# Minibinder design against a nitroreductase family oxidoreductase

The target is a bacterial nitroreductase family deazaflavin-dependent oxidoreductase.

Target sequence: MASDQKADTFETPPYDEIPAITRSHVAFLESTNDEEAWLSAGMKSVIIQTVGRKSGKAHKVVLPYWADAGGHRILAASYAGGPVNPAWYHNLADRQANPTIWVKERSFEGHLRADLLVDEDYRTVWDGLTSDRPWYLDYLAKTKRTSIPLIRLIEPEA

Starting binder: KDNEKFFRDIFELQKEAKNLTKEEFEKKAQKIIDEFYGLKVFERLLRRFVDKWSPKSLRFLFLFA

Here is the predicted structure of the unmutated complex.
């Protein structure tokens, strides 16, 4: 039997329904410190808040993260293999609107800088991520994008 | 508030699922679907897990962002 980690049970909802799901998920996580609730399929999760670059409105989303070799949180703009980058990625890429972003997990809350990975740094982290979580290769195969963006969350400089 | 309750109910169902028969799981899942009927996406996703009888897979509802 092939691994059933994500393939058999994970279908992407219609994209116009995702905002309502995200609001529900955020509301639930903000209501609890239950350790299991803060794991998405066994993966540690964060809530991030970004500012819409056109609307100026704050948007929260729940994301699983991966820890790189230095212990930094890595977000992948996988959108479950969808054909475009998610809105939260576009928002955080606007450094004027989002010089830092608010990040919460079960036992952390603060503002972090979101750095887009490029070049060899991207390749090193992608190799580690996909070795640990091979379903990201399935997302890449599905998406038709040339790559899935990776973002490292970093303590901002004082 | 109603959105928070949906995920809370799903999370609690997930925690008890290994102690339920298929019929008990289906009844509890259907009750959640009925309560949140106006949110079509939740109904479709939850019903899929009920049909597959895959309580562990409920966590994957959260992995599409």
């Amino acid at each position: 039997m092939a691994s059933d980690q994500k393939a058999d049970t994970f279908e992407t909802p219609p994209y116009d329904e995702i905002p309502a799901i995200t609001r529900s998920h955020v509301a639930f996580l903000e209501s609890t410190n239950d350790e299991e609730a803060w794991l998405s399929a066994g993966m540690k999760s964060v809530i991030i808040q970004t500012v819409g670059r056109k609307s100026g409105k704050a948007h929260k989303v729940v994301l699983p993260y991966w820890a790189d070799a230095g212990g930094h949180r890595i977000l992948a703009a996988s959108y479950a293999g969808g054909p475009v980058n998610p809105a939260w990625y576009h928002n955080l890429a606007d450094r004027q609107a989002n010089p830092t972003i608010w990040v919460k997990e079960r036992s952390f809350e603060g503002h972090l800088r979101a750095d887009l990975l490029v070049d060899e740094d991207y390749r090193t982290v992608w190799d580690g991520l996909t070795s640990d979580r091979p379903w990201y290769l399935d997302y890449l195969a599905k998406t038709k994008r040339t790559s899935i963006p990776l973002i490292r969350l970093i303590e901002p400089e004082a | 508030k109603d959105n928070e309750k949906f995920f809370r109910d799903i999370f609690e169902l997930q925690k008890e699922a290994k102690n339920l028969t298929k019929e008990e799981f289906e009844k509890k899942a259907q009750k959640i679907i009925d309560e949140f009927y106006g949110l079509k996406v939740f109904e479709r996703l939850l019903r899929r897990f009920v049909d597959k009888w895959s309580p562990k897979s409920l966590r994957f509802l959260f992995l599409f962002a």

All structures and outcomes here are computed predictions of the binding interface, not measurements.

## 1. L45F+R59P

L45 sits in binder helix 3 and R59 in helix 4, with no reliable contacts because the starting design cannot be placed confidently. In the L45F+R59P variant, predicted binding is stronger, and it becomes the reference for further changes. F45 rests on target P13 and I21, while P59 makes no lasting contact. The ring may anchor the binder on this nonpolar patch, though neither change is tested alone.

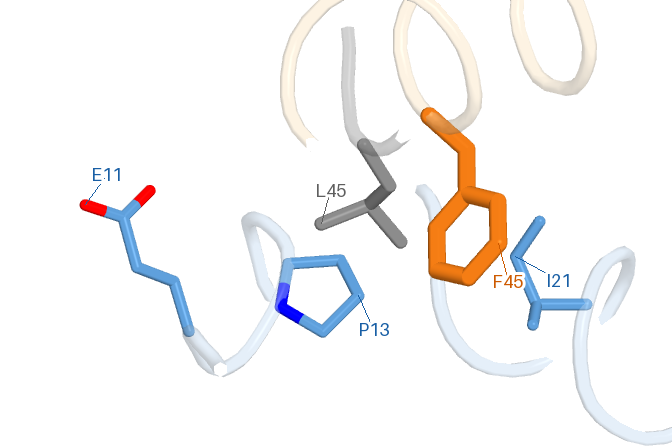
L45F near target E11, P13 and I21, with the old side chain gray, the new one orange and target residues blue. Throughout, dashed lines are the polar contacts of just the one model drawn; the text follows the consensus of the predictions, so the two can differ.

## 2. F42D+F62Y

Binder F42 (helix 3) lies against target A20 and S24, and F62 (helix 4) grazes target S40 and A41. With both changes, predicted binding drops sharply. No dependable pose remains, perhaps because aspartate puts a charge where a nonpolar ring sat.

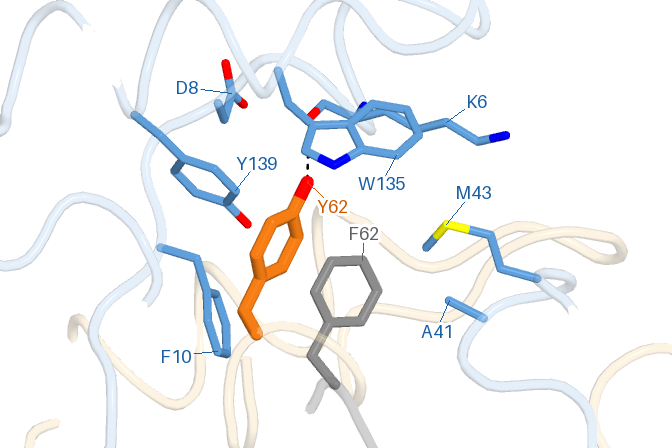
F62Y near target F10, A41, M43 and W135.

## 3. A65N

The binder's last residue, A65, touches target L63. With A65N, the binder ends up binding better in the model and becomes the reference. N65 meets target V61 and hydrogen-bonds to the V62 backbone, while its own backbone pairs with that of target Y79. These bonds probably secure the tail, outweighing a lost salt bridge between binder K52 and target E11.

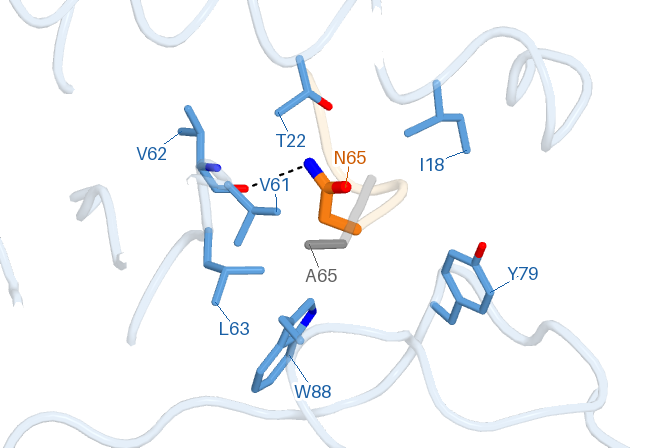
A65N near target V61, V62, L63 and Y79.

## 4. F42I

Binder F42 again starts against target A20 and S24. Under F42I, the predicted interaction is disfavoured. I42 only brushes target I21, suggesting that a shorter, branched side chain cannot cover the same surface as the ring.

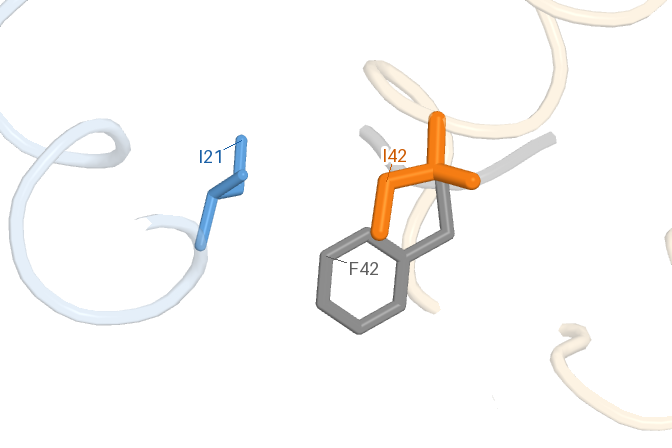
F42I near target I21, with the old binder laid onto the new pose.

## 5. E4R+F11D+R44I+F62R

In binder helix 1, E4 contacts target A27, F28 and S31, and F11 contacts target F28, D34, E36 and A37. Binder R44 forms a salt bridge with target E17, and F62 touches target F10 and H25. This mutant looks like a large step backward in predicted binding. Its placement becomes uncertain, plausibly because it removes two rings and a salt bridge while putting an aspartate beside target acids.

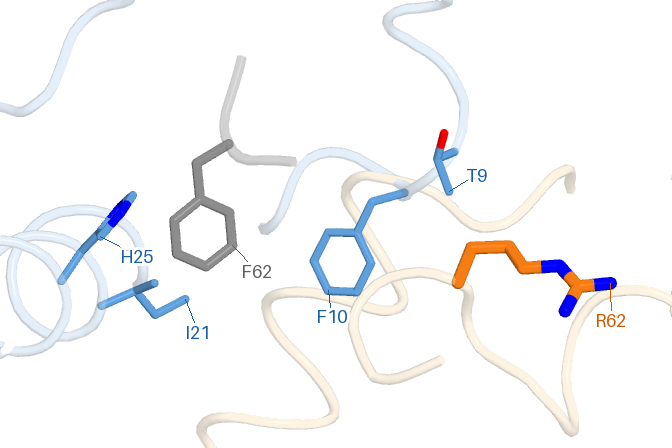
F62R near target F10 and H25, with the variant laid onto the earlier pose.

## 6. N3E+E4A

Binder N3, just before helix 1, touches target S24 and bonds to it through the backbone. E4 lies on target A27, F28 and S31, hydrogen-bonding to the last. Introduced into the reference, N3E+E4A produces a predicted gain and is kept. E3 retains the backbone bond, and A4 touches only target A27 and F28. A small side chain may let the helix settle better, as binder F42 now also reaches target I21.

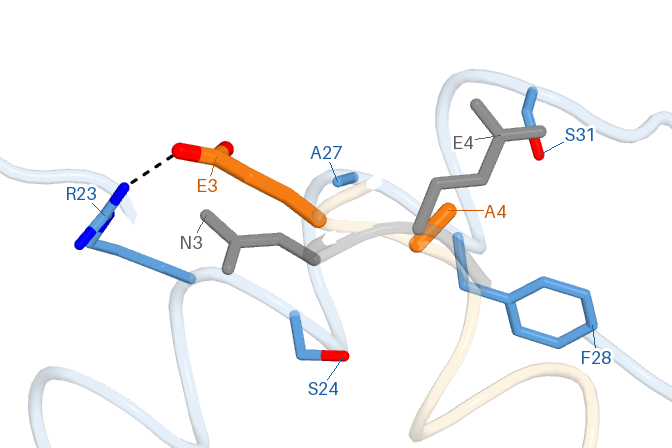
N3E+E4A near target S24, A27, F28 and S31.

## 7. F7Y+F11R+K15R+L58V

Binder F7 (helix 1) nestles among target I21, S24, H25 and F28, and F11 lies by target F28, D34, E36 and A37. Binder K15 pairs with target D34, and L58 touches target Q5. In this variant, predicted binding is far weaker. No convincing pose survives. Making both rings more polar is a plausible cause, but four changes cannot be disentangled.

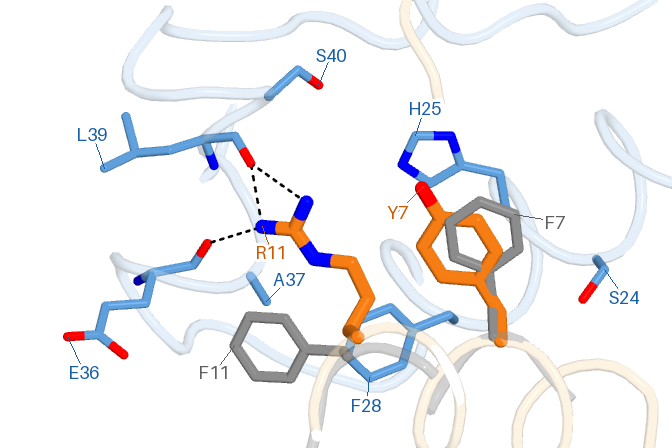
F7Y+F11R near target H25, F28, E36 and A37.

## 8. E3K+F6I+R44A+R48L

Binder E3 bonds through its backbone to target S24, which F6 grazes. In helix 3, R44 and R48 both form salt bridges with target E17, and R48 also touches target P13. With these changes, modelled binding falls steeply. K3 and I6 keep the old contacts, but A44 has none and L48 only skims target F10. The pose shifts, and binder F42 leaves target A20, I21 and S24. Losing both bridges together probably unmoors helix 3.

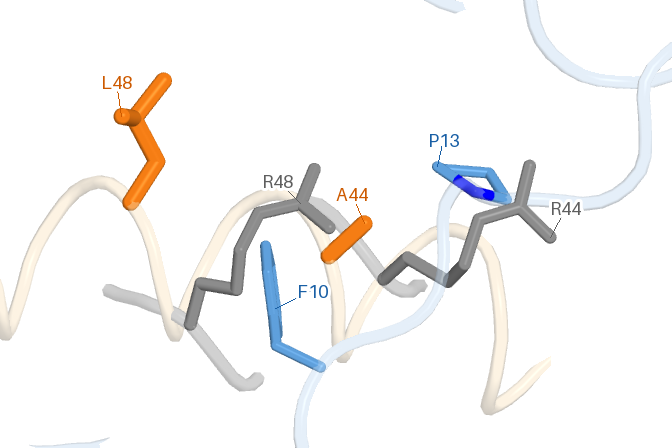
R44A+R48L near target F10 and P13, with the old binder laid onto the new pose.

## 9. E3M+A4Q

Binder E3 has its backbone bond to target S24, and A4 sits against target A27 and F28. With E3M+A4Q, the binder is expected to bind worse. M3 adds contact with target S24 and Q4 with S31, but backbone bonds from binder F7 to target S24 and binder N65 to target Y79 disappear. Extra bulk at position 4 may nudge helix 1 out of place.

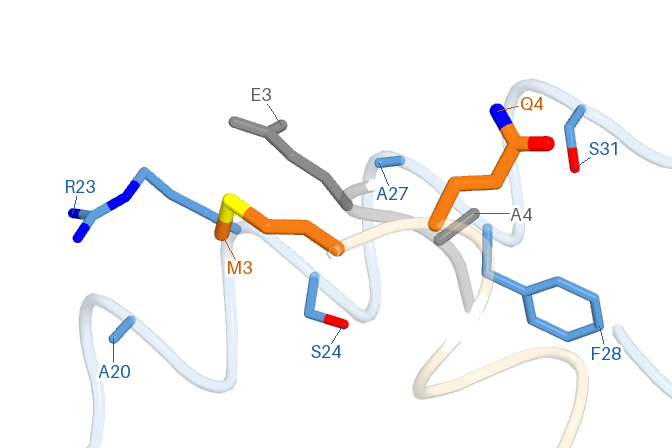
E3M+A4Q near target S24, A27, F28 and S31.

## 10. I33A+P59R+L63Q+N65A

Binder I33 (helix 2) has no lasting target contact, and P59 grazes target A41. In the tail, L63 rests on target S40, M43 and P64, and N65 bonds to target V62 and Y79. Under these changes, the modelled interaction is disfavoured. R59 meets target A41, but Q63 keeps only M43, and A65 makes only glancing contacts. Undoing the gain of round 3 likely contributes.

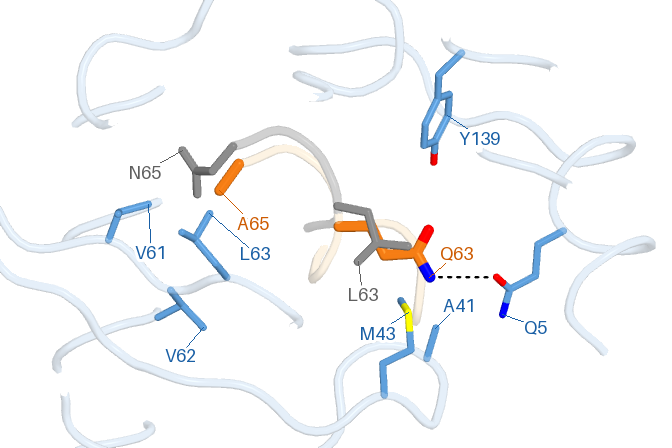
L63Q+N65A near target M43, V61, V62 and L63.

## 11. E3S+F6Y+R8E+S57G

Binder E3 and F6 sit by target S24, R8 leans on target F28, and S57 makes no consistent contact. This mutant looks like a step backward in the prediction. S3 and E8 keep their partners, but Y6 drifts off. Binder A4 loses target F28, and F7 loses its backbone bond to target S24. Helix 1 seems less well seated, though the contacts do not show which change is responsible.

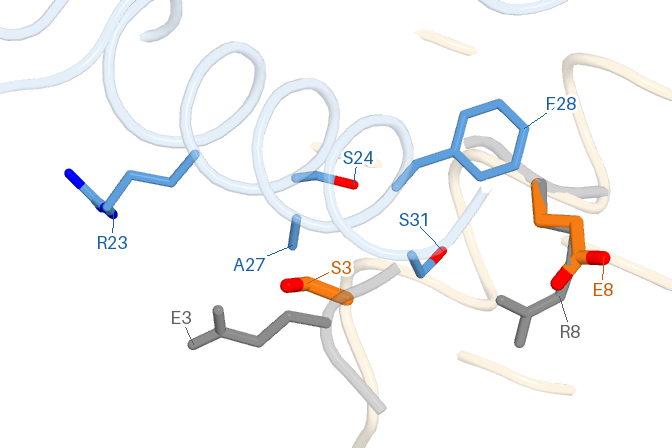
E3S+R8E near target R23, S24 and F28.

## 12. A4V+F64L

Binder A4 touches target A27 and F28, and F64 in the tail covers target T12, P13, I18 and I21. Introduced into the reference, the pair produces a predicted loss. V4 keeps its partners, L64 holds only target P13 and I21, and binder F7 again loses its backbone bond. Either crowding at position 4 or reduced coverage at 64 could be the cause.

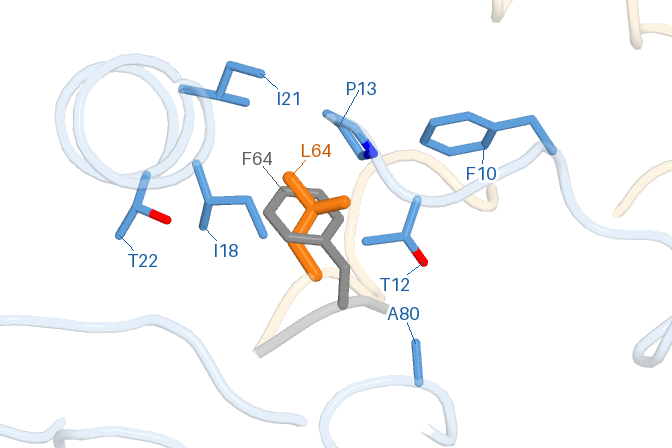
F64L near target T12, P13, I18 and I21.

## 13. F11H

Binder F11 lies against target F28, D34, E36 and A37. In the F11H variant, computed binding is weaker. H11 keeps these neighbours and hydrogen-bonds to target D34, but the salt bridge from binder K15 to D34 disappears. The more polar ring is probably a poorer partner for target F28 and A37.

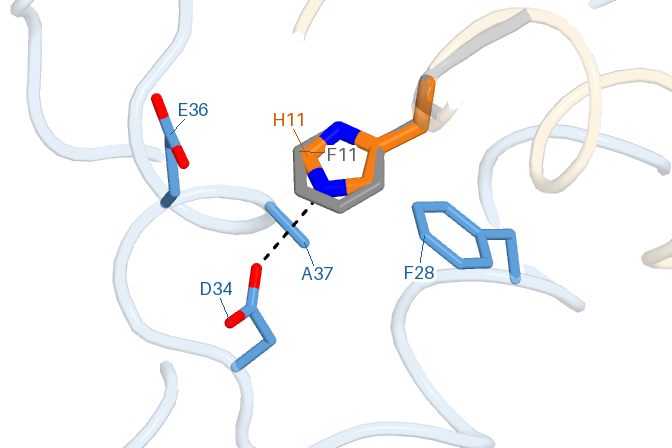
F11H near target F28, D34, E36 and A37.

## 14. F6Y+F7L+K15E+F64W

Binder F6 grazes target S24, and F7 contacts target I21, S24, H25 and F28. Binder K15 pairs with target D34, and F64 covers target T12, P13, I18 and I21. With all four changes, predicted binding goes far down. The binder can no longer be placed reliably. E15 may repel target D34, L7 may underfill its site and W64 may overfill its own.

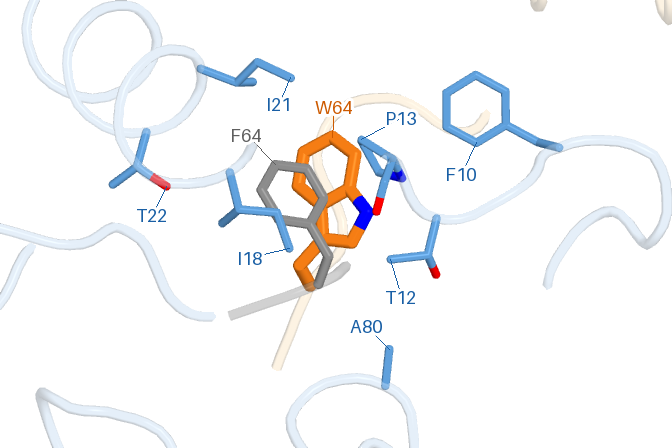
F64W near target T12, P13, I18 and I21.

## 15. L58K+F60Y

In binder helix 4, L58 touches target Q5, and F60 touches target T9, F10 and A41. With L58K+F60Y, the binder is predicted to bind about as well as before, so the reference stays. K58 brushes target Q5 and T9, and Y60 keeps T9 and A41. This edge of the interface appears to tolerate polar groups.

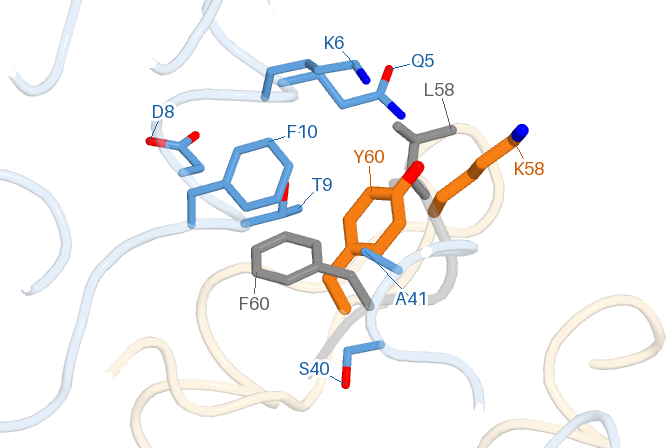
L58K+F60Y near target Q5, T9, F10 and A41.

## 16. K15R+K40P+R48L+F64L

Binder K15 pairs with target D34, K40 makes no stable contact, and R48 meets target P13 and E17. Binder F64 covers target T12, P13, I18 and I21. Under these changes, the predicted interaction is favoured, and the variant becomes the reference.

R15 forms salt bridges with target D34 and E36, as suits arginine's broad charged group. L48 settles on target E11 and T12, L64 holds P13, I18 and I21, and P40 stays clear. Unlike in round 8, binder R44 remains to pair with target E17, which may make R48L affordable. K15R, R48L and F64L have each appeared in a losing variant, so the credit belongs to the combination.

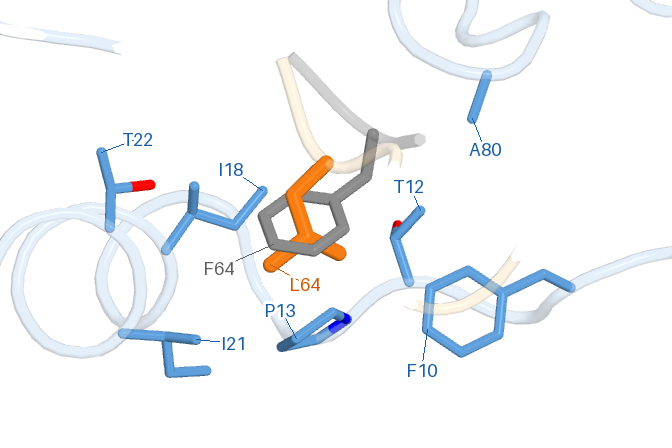
F64L near target T12, P13, I18 and I21.

## 17. F11H

In the current reference, binder F11 touches target F28, E36 and A37. Once again, the F11H mutant looks like a step backward in predicted binding. H11 keeps the same partners, so the contacts do not explain the loss, but the repeat suggests a preference for a nonpolar ring.

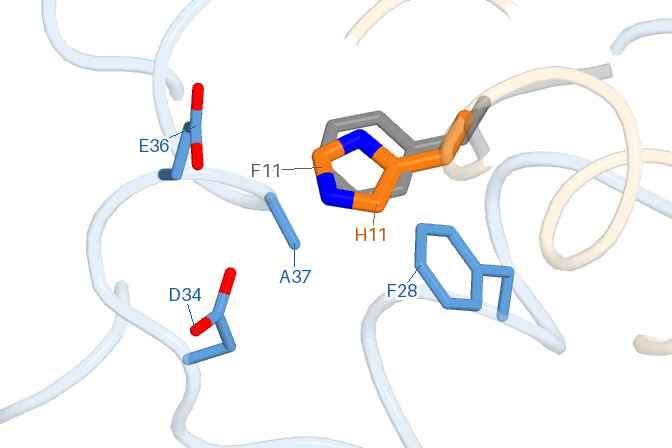
F11H near target F28, D34, E36 and A37.

## 18. A4M+L64F

Binder A4 rests on target A27 and F28, and L64 on target P13, I18 and I21. Introduced into the reference, the pair produces a large predicted loss. M4 adds target S31 and F64 regains T12, while binder N65 leaves target V61. More contacts need not mean a better fit. Crowding at position 4 would agree with rounds 9 and 12, although it is never tested alone.

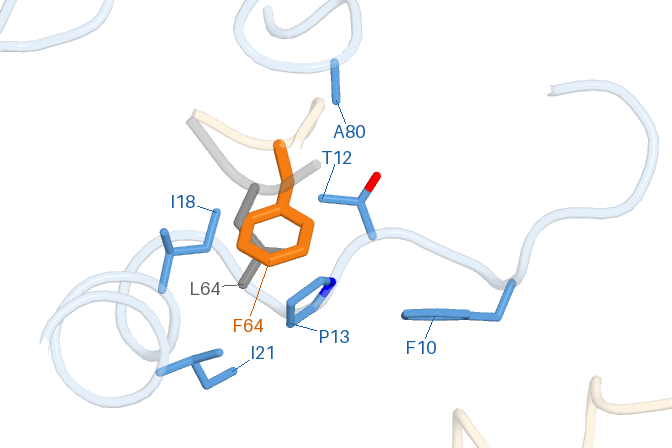
L64F near target T12, P13, I18 and I21.

## What the target wants

The best design comes from round 16 and carries N3E+E4A+K15R+K40P+L45F+R48L+R59P+F64L+A65N. It has a confident modelled interface and is predicted to bind far better than the start.

Final binder: KDEAKFFRDIFELQREAKNLTKEEFEKKAQKIIDEFYGLPVFERFLRLFVDKWSPKSLPFLFLLN

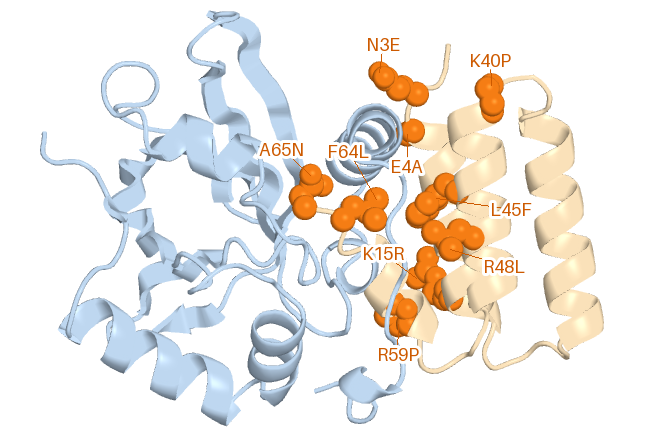
The final complex, with the target pale blue, the binder pale orange and side chains that differ from the start as orange spheres.

The predictions favour a nonpolar core centred on target I21 and F28. Binder F7 and F11 flank target F28, while F42, F45 and L64 surround target I21, and L63 covers target M43 and P64. The clearest evidence is for phenylalanine at binder positions 11 and 42, where single changes lose ground.

Around this core, the models favour complementary charges: binder R15 with target D34 and E36, R44 with target E17, and E3 with target R23. Asparagine at binder position 65 helps on its own, and in the final model it hydrogen-bonds to target T22 and, through its backbone, to W88.

The predictions argue against enlarging binder A4, making the core rings polar, placing acids at binder positions 11 or 15, and leaving target E17 without a positive partner. Most of these warnings rest on combined changes and remain inferences.